A phenylalanine on a helix of the target, nucleoside diphosphate kinase, marks this site, with two acidic residues beside it. The binder is an 83-residue, three-helix miniprotein. All structures and binding effects here are computed estimates that experiments would have to confirm.

Target sequence: MEKTFVMVKPDGVQRGVVGEIVNRFEKKGYKIVAAKMMQVSKDLAEEHYGQHKERPFFGELVDFITSSPVFAMVLEGENVISSARVMMGATNPADAAPGTIRGDFAVSIGMNIIHGSDSPESAEREIGLWFDKSELTDYEVASHKWV

Starting binder: GSAEEEEELEELLQDPRAARRFYRFLIPGLRRRIRNLANGVPDGASDQGLTPAQRKAALKKNKKPLRRVKRRLKSAKAALAAV

Backbone model:
């Protein structure tokens, strides 16, 4: 079953919307297989953004993600990578439709609440980066036959 | 993901009001990191349950990270003032 990495970024945690975000993914029918509140170290942030190390705002990306705790999770379900990003809405909150996470809760571009892996390759990399295998939990959900 | 987040930040920094909110958000976090590093908390760690020996060891390891975060704070303050 497909898995993706989702992170409520520091602004989303500070806005107090973690519970609502988790609720949306669960109501969609996605299984939570790992979740943690954590302070991001500089080293982890730099590895997460490592593909952009030479870009002019790399330092600001690292500063932002390390500015306060994040809520990181792994979701599992059919088409979860693309579907989670649709549920998040357009990257720029001004363009995000009502009913999406960003459309409902985000106001400014740089404070867009949430991150989701953009491909199966990115999902595999990010899950492995942010979680040990022992933190992923395999279990059956009673509602599975209805999803 | 991360490419998308970089594009967002580049666009944000062209809008003075959005840029101002962004740097105002960063500054308290950078100050908190400075306090933690200066008090012997390893980067990314909790300040819970550290012994005096652990803090002393972390203080030595924290010298370079602390200088770096102080530079980041100065840069963020300068960027905020320039907006």
């Amino acid at each position: 079953m497909e898995k993706t990495f989702v992170m409520v970024k520091p602004d989303g945690v500070q806005r107090g919307v973690v519970g609502e975000i988790v609720n949306r993914f669960e109501k969609k029918g996605y299984k939570i297989v790992a979740a943690k509140m954590m302070q991001v170290s500089k080293d982890l942030a730099e590895e997460h953004y490592g593909q952009h190390k030479e870009r002019p705002f790399f330092g600001e990306l690292v500063d932002f993600i390390t500015s306060s705790p994040v809520f990181a999770m792994v979701l599992e379900g059919e088409n979860v990578i693309s579907s989670a990003r649709v549920m998040m809405g357009a990257t720029n909150p001004a363009d995000a439709a009502p009913g999406t996470i960003r459309g409902d809760f985000a106001v400014s571009i740089g404070m867009n609440i949430i991150h989701g892996s953009d491909s199966p390759e990115s999902a595999e990399r990010e899950i492995g980066l942010w979680f040990d295998k022992s933190e992923l939990t395999d279990y059956e959900v009673a509602s599975h036959k209805w999803v | 993901g991360s490419a998308e987040e970089e594009e967002e930040l580049e666009e944000l920094l062209q809008d003075p009001r959005a840029a101002r909110r962004f740097y105002r958000f960063l500054i308290p976090g950078l100050r908190r990191r400075i306090r933690n590093l200066a008090n012997g908390v390893p980067d990314g760690a909790s300040d819970q349950g550290l012994t005096p020996a652990q803090r002393k060891a972390a203080l030595k390891k924290n010298k370079k990270p602390l200088r770096r975060v102080k530079r980041r704070l100065k840069s963020a303050k300068a960027a905020l003032a320039a907006v």

Each candidate makes two mutations in the parent sequence, the best binder so far. Mutated residues always belong to the binder.

## Candidate 1

Q: L26, on helix 2, rests against target D63 and F64, while loop residue S46 has no lasting contact. What do L26→I and S46→T do?

A: The modelled interface improves, and both mutations are kept. I26 retains both partners and adds target S67, so its branching may fit better, though T46 could contribute.

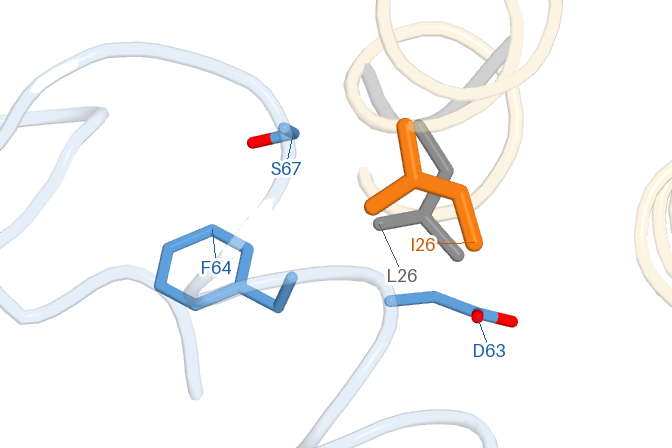
L26→I, with the old side chain gray, the new one orange, and target D63, F64 and S67 blue. In every panel, a dashed line is a polar contact in that particular model; some don't hold up in repeat predictions, and the text doesn't count them.

## Candidate 2

Q: S2 touches target Y49 and hydrogen-bonds to H52, and L12 meets target G110. What about S2→T and L12→F?

A: Predicted affinity is about the same, so the parent sequence stays. T2 adds target H48, and F12 adds target S108 and I109, without evident benefit.

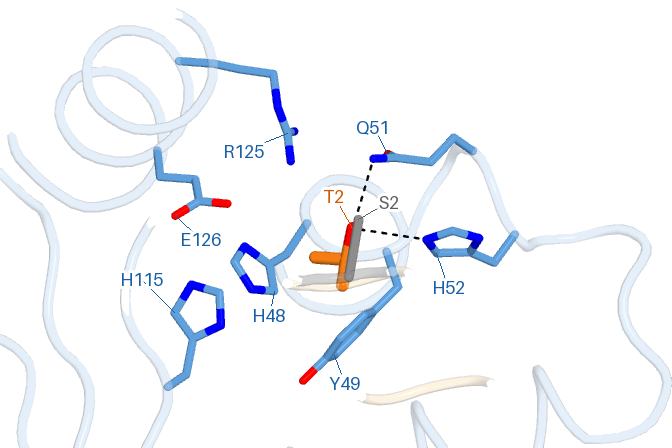
S2→T near target H48, Y49 and H52.

## Candidate 3

Q: E5, on helix 1, hydrogen-bonds to target Y49 and H115. F22, on helix 2, lies against target E60 and F64. How do E5→Y and F22→R fare?

A: Computed binding goes down sharply. The binder shifts, Y5 lacks those hydrogen bonds, and R22 brings positive charge near target K9. Either change could be responsible.

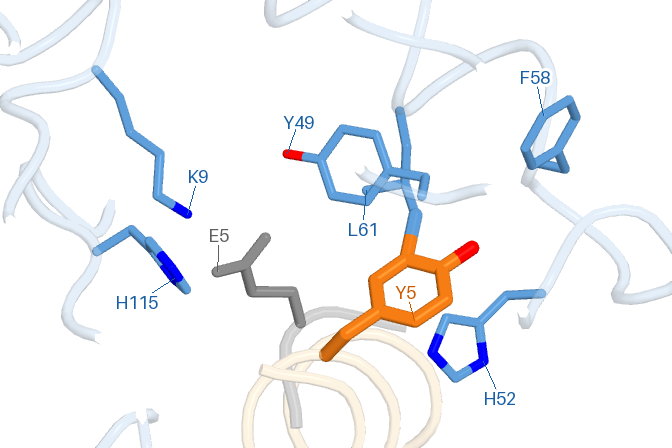
E5→Y among target K9, Y49, H52 and H115.

## Candidate 4

Q: E4 forms a salt bridge with target R85, and I26 touches target D63, F64 and S67. What follows from E4→Q and I26→L?

A: The predicted effect is negative. Neutral Q4 loses the bridge and L26 no longer reaches target S67, and both losses may matter.

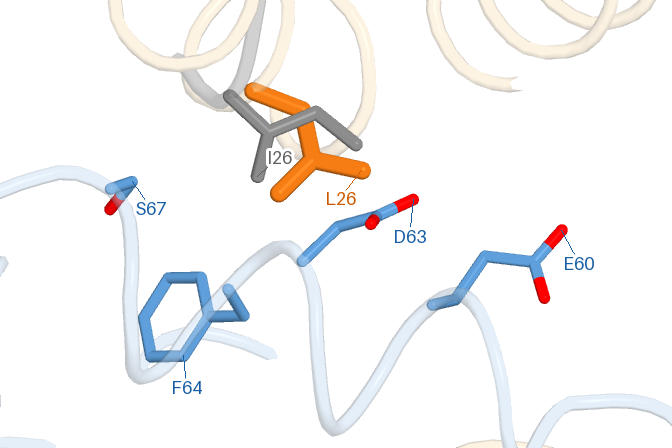
I26→L beside target D63, F64 and S67.

## Candidate 5

Q: S2 hydrogen-bonds to target H52, and E6 pairs with target R55. What happens with S2→H and E6→Q?

A: The score hardly moves, and neither is kept. H2 gains a hydrogen bond to target E126, while Q6 trades its salt bridge for a bond to target P56's backbone. Gains and losses may cancel.

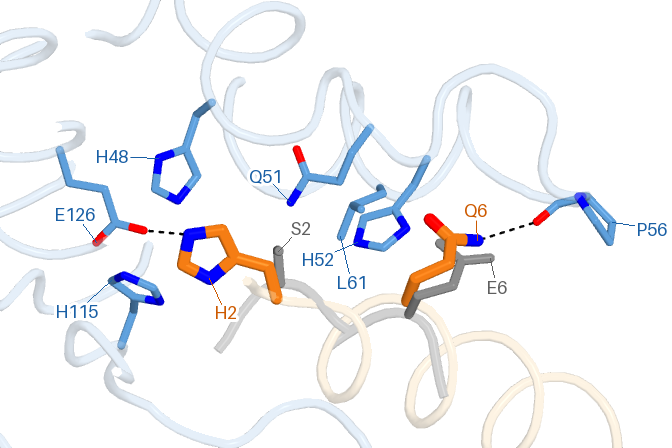
S2→H and E6→Q with target H52, P56 and E126.

## Candidate 6

Q: I26 sits against target D63, F64 and S67. R72, on helix 3, forms salt bridges with target E60 and D63. What do I26→M and R72→Y bring?

A: The modelled interface deteriorates badly, and the binder cannot be placed reliably. Removing a positive charge from this acidic patch is a plausible cause, though M26 may contribute.

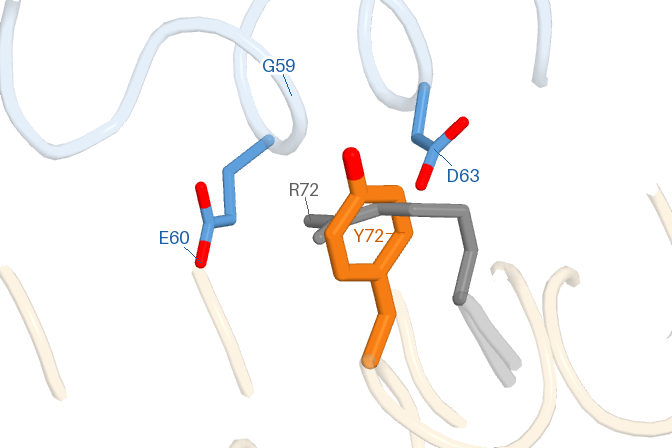
R72→Y by target G59, E60 and D63.

## Candidate 7

Q: A3's backbone bonds to target H52, and I26 contacts target D63, F64 and S67. How about A3→T and I26→Y?

A: Predicted affinity is much lower. The binder shifts, and T3's backbone bonds to target D118. Y26 hydrogen-bonds to target D63 but leaves F64 and S67, suggesting that the ring fits poorly.

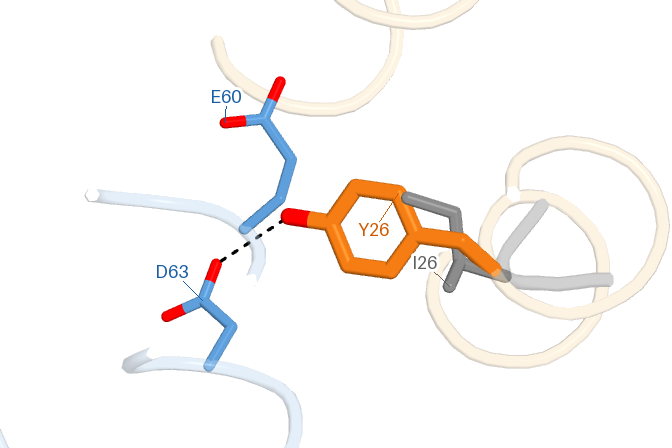
I26→Y near target E60 and D63, with the old binder overlaid on the new pose.

## Candidate 8

Q: L13 leans on target F57, and R32 bonds to target S67's backbone. What comes of L13→F and R32→L?

A: Computed binding is essentially unchanged, and the parent sequence stands. F13 adds target E60, perhaps offsetting the bond that L32 cannot make.

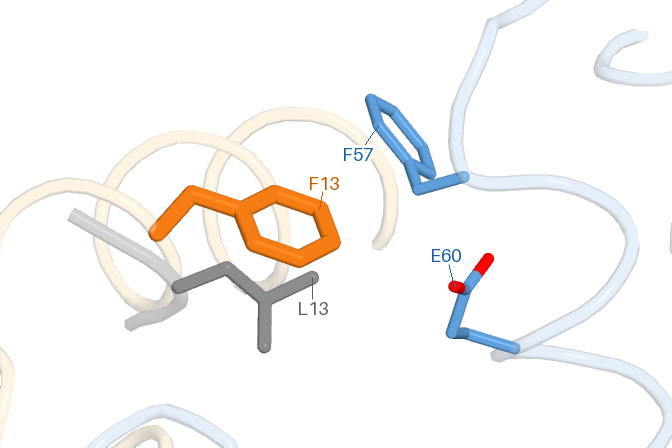
L13→F beside target F57 and E60.

## Candidate 9

Q: L12 touches target G110, and F22 covers target E60 and F64. What is the effect of L12→S and F22→V?

A: The candidate is far inferior by the score. Both smaller side chains only graze the target, so lost hydrophobic packing is the likely reason.

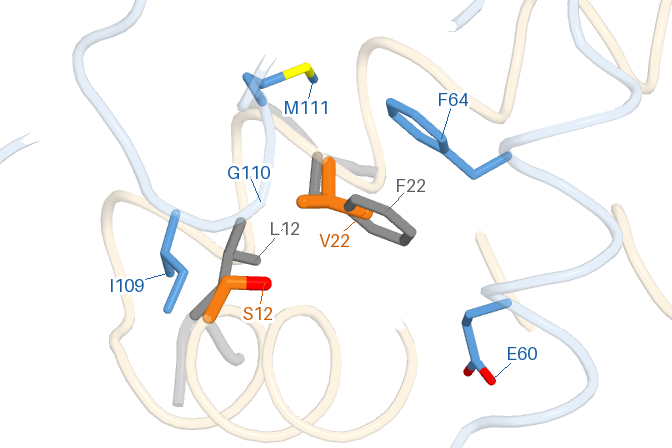
F22→V and L12→S with target E60, F64, I109 and G110.

## Candidate 10

Q: R21 brushes target S108 and M111, while R72 pairs with target E60 and D63. Where do R21→A and R72→A lead?

A: The predicted effect is strongly negative, with no dependable binding arrangement. Losing R72's salt bridges seems the likelier cause, since R21 has so little contact.

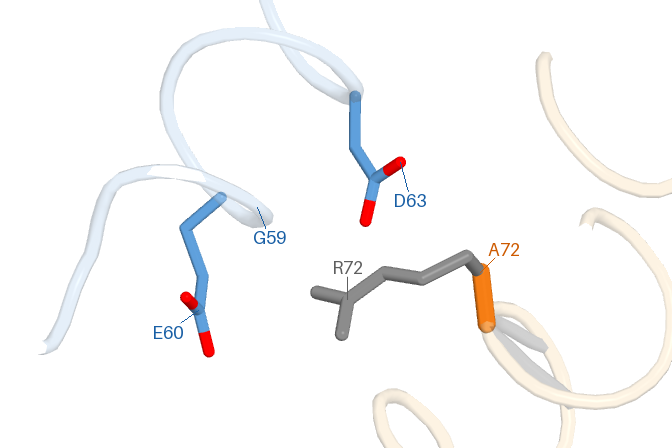
R72→A overlaid on the earlier pose, near target G59, E60 and D63.

## Candidate 11

Q: Neither A45, in a loop, nor P65, on helix 3, touches the target consistently. What do A45→Q and P65→L do?

A: Computed binding goes up, and both enter the parent sequence. L65 rests against target K42, Q45 grazes target Q39, and binder R68 gains a salt bridge to target E46. Replacing proline may also steady the helix, but neither mutation is tested alone.

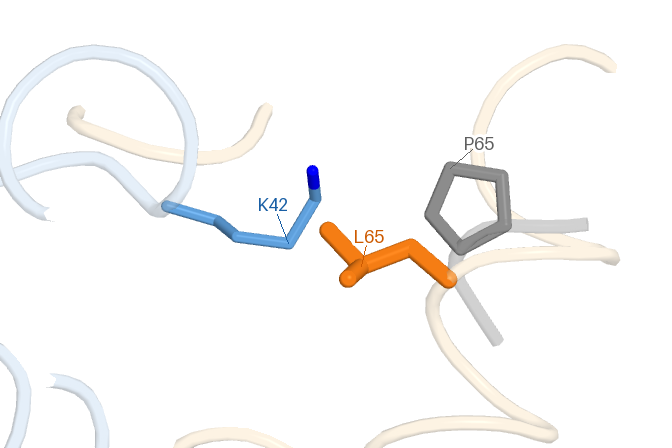
P65→L beside target K42.

## Candidate 12

Q: E4 pairs with target R85, and F25 nestles among target P10, D11, Q14, F64 and M111. How do E4→L and F25→K fare?

A: Predicted affinity is far lower, and the binder's position becomes uncertain. Leucine cannot form the salt bridge, and charged lysine probably suits the ring's partly hydrophobic pocket poorly.

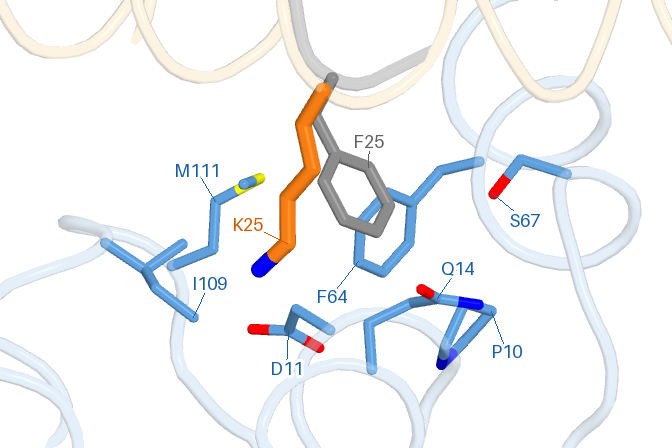
F25→K overlaid on the earlier pose, among target P10, D11, Q14, F64 and M111.

## Candidate 13

Q: P16, on helix 2, has no stable contact, while F25 occupies the pocket by target F64. What about P16→L and F25→L?

A: The modelled interface deteriorates greatly. The binder docks differently, with L16 against target F57, E60 and L61, and L25 out of steady contact. A lost aromatic anchor or an altered helix could explain this.

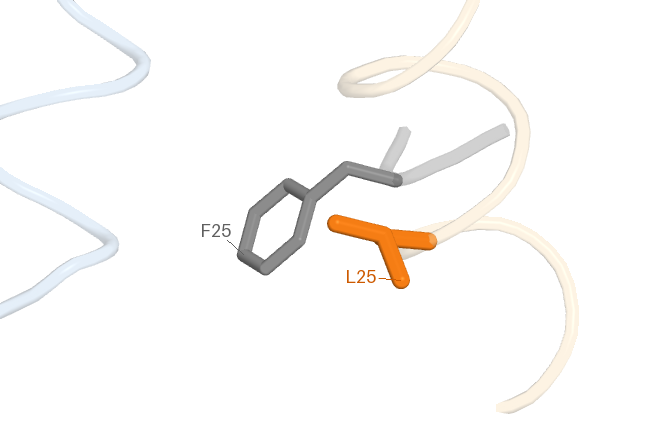
F25→L, with the old binder overlaid on the new pose and no target residue close enough to draw.

## Candidate 14

Q: E5 pairs with target K9 and hydrogen-bonds to Y49 and H115, while G29 skims target S67. What follows from E5→I and G29→H?

A: Computed binding goes down. The binder shifts, with H29 against target S67 and I5 against target Y49 and H52. This packing apparently cannot replace glutamate's polar bonds.

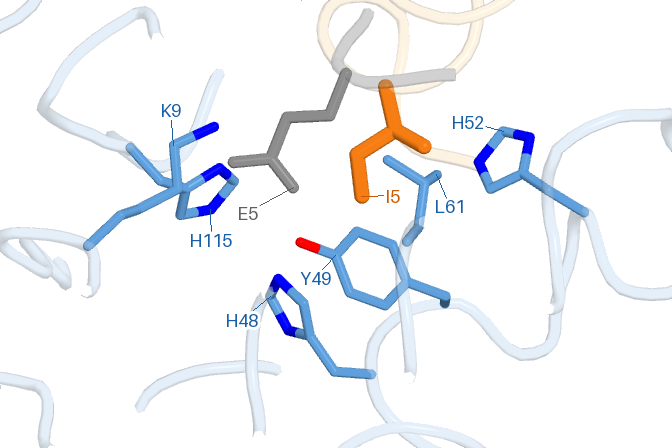
E5→I among target K9, Y49, H52 and H115.

## Candidate 15

Q: Loop residue D43 touches target S41 and bonds to K42's backbone, and R72 bridges target E60 and D63. What happens with D43→E and R72→A?

A: By the score, this candidate is much inferior. E43 preserves the loop's contacts, whereas A72 scarcely reaches target D63, which points to the missing salt bridges.

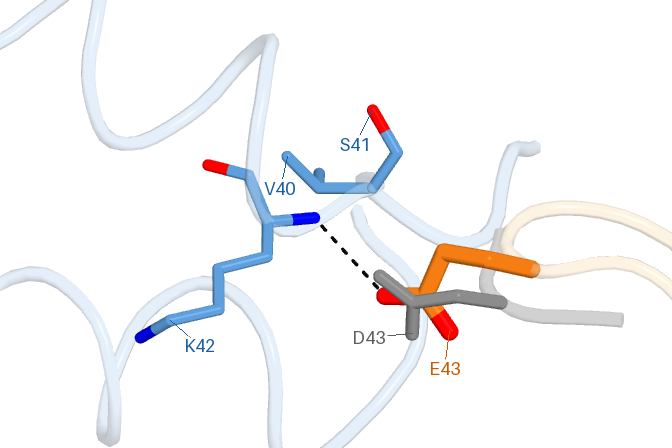
D43→E beside target V40, S41 and K42.

## Candidate 16

Q: G1's backbone bonds to target D118, and E6 contacts target H52, R55 and L61. What do G1→P and E6→A bring?

A: Predicted affinity is higher, and both are carried forward. P1 lies against target H48 and Y49, with backbone bonds to Q51 and H52, while A6 still touches target H52 and R55. Proline's rigid ring may seat the chain end, though A6 could share the credit.

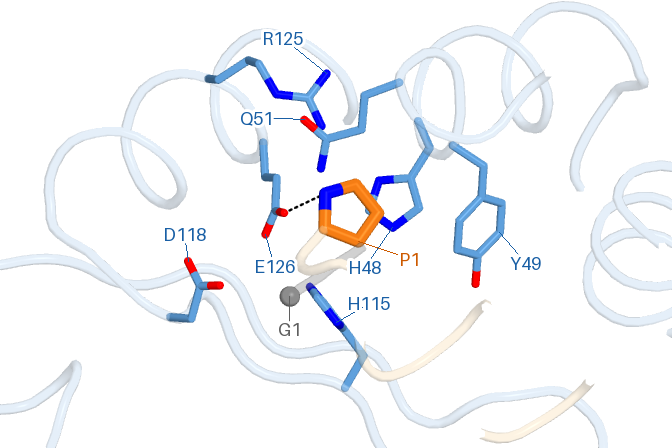
G1→P near target H48, Y49, Q51 and D118.

## Candidate 17

Q: I26 meets target D63, F64 and S67, and R72 pairs with target E60 and D63. How about I26→W and R72→N?

A: Computed binding goes down steeply, and no trustworthy placement emerges. Tryptophan may crowd the target helix, and neutral asparagine cannot supply the salt bridges.

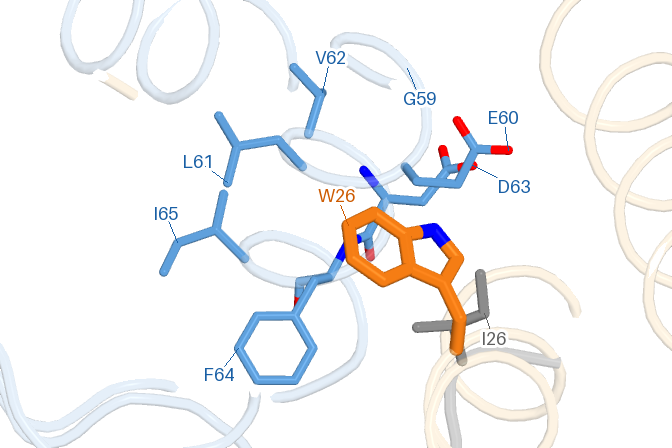
I26→W overlaid on the earlier pose, near target E60, D63 and F64.

## Candidate 18

Q: F22 contacts target E60, F64 and M111, while G44 brushes target Q39, V40 and S41. What comes of F22→Y and G44→H?

A: The predicted effect is heavily negative. Y22 bonds to target E60's backbone but loses M111, and H44 stays in faint contact. These small changes do not explain so large a drop.

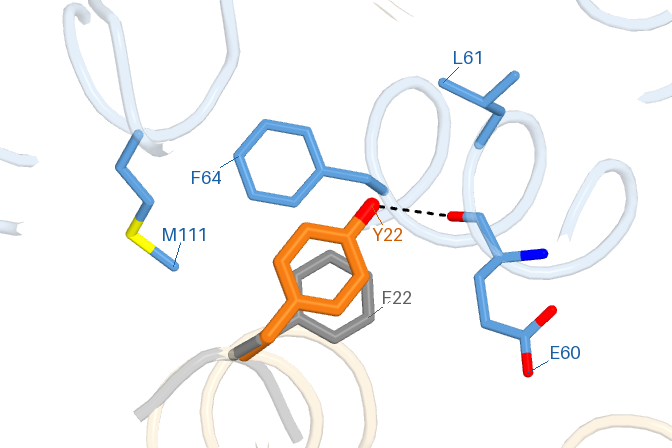
F22→Y among target E60, L61, F64 and M111.

## The resulting design

The best design is candidate 16, far superior to the start by the score and with a confidently predicted interface. It carries G1→P, E6→A, L26→I, A45→Q, S46→T and P65→L.

Final binder: PSAEEAEELEELLQDPRAARRFYRFIIPGLRRRIRNLANGVPDGQTDQGLTPAQRKAALKKNKKLLRRVKRRLKSAKAALAAV

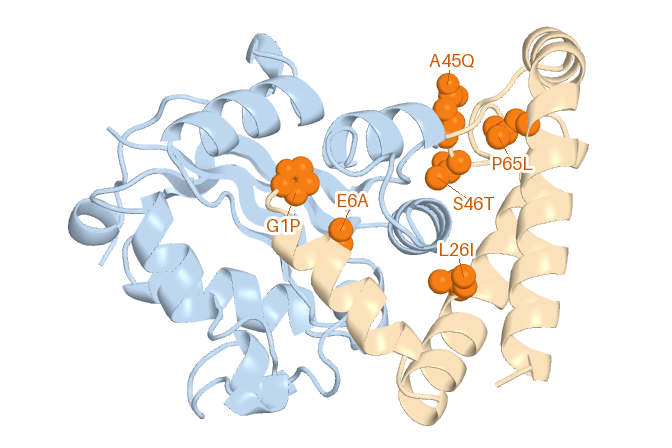
The final complex, with the target pale blue, the binder pale orange and side chains that differ from the start as orange spheres.

## What the target wants

Because mutations come in pairs, each position's role is an inference. The predictions favor a hydrophobic cluster around target F64, with phenylalanine at binder positions 22 and 25 and isoleucine at 26. They also favor matched charges: binder R72 against target E60 and D63, binder E5 by target K9, and binder E4 by target R85. At the edges, binder P1 and L65 appear to add useful packing, while positions 2, 6, 13 and 32 tolerate the substitutions tried.

The predictions argue against removing the charges at binder positions 4, 5 and 72, placing large rings at 26, or replacing either phenylalanine of the cluster.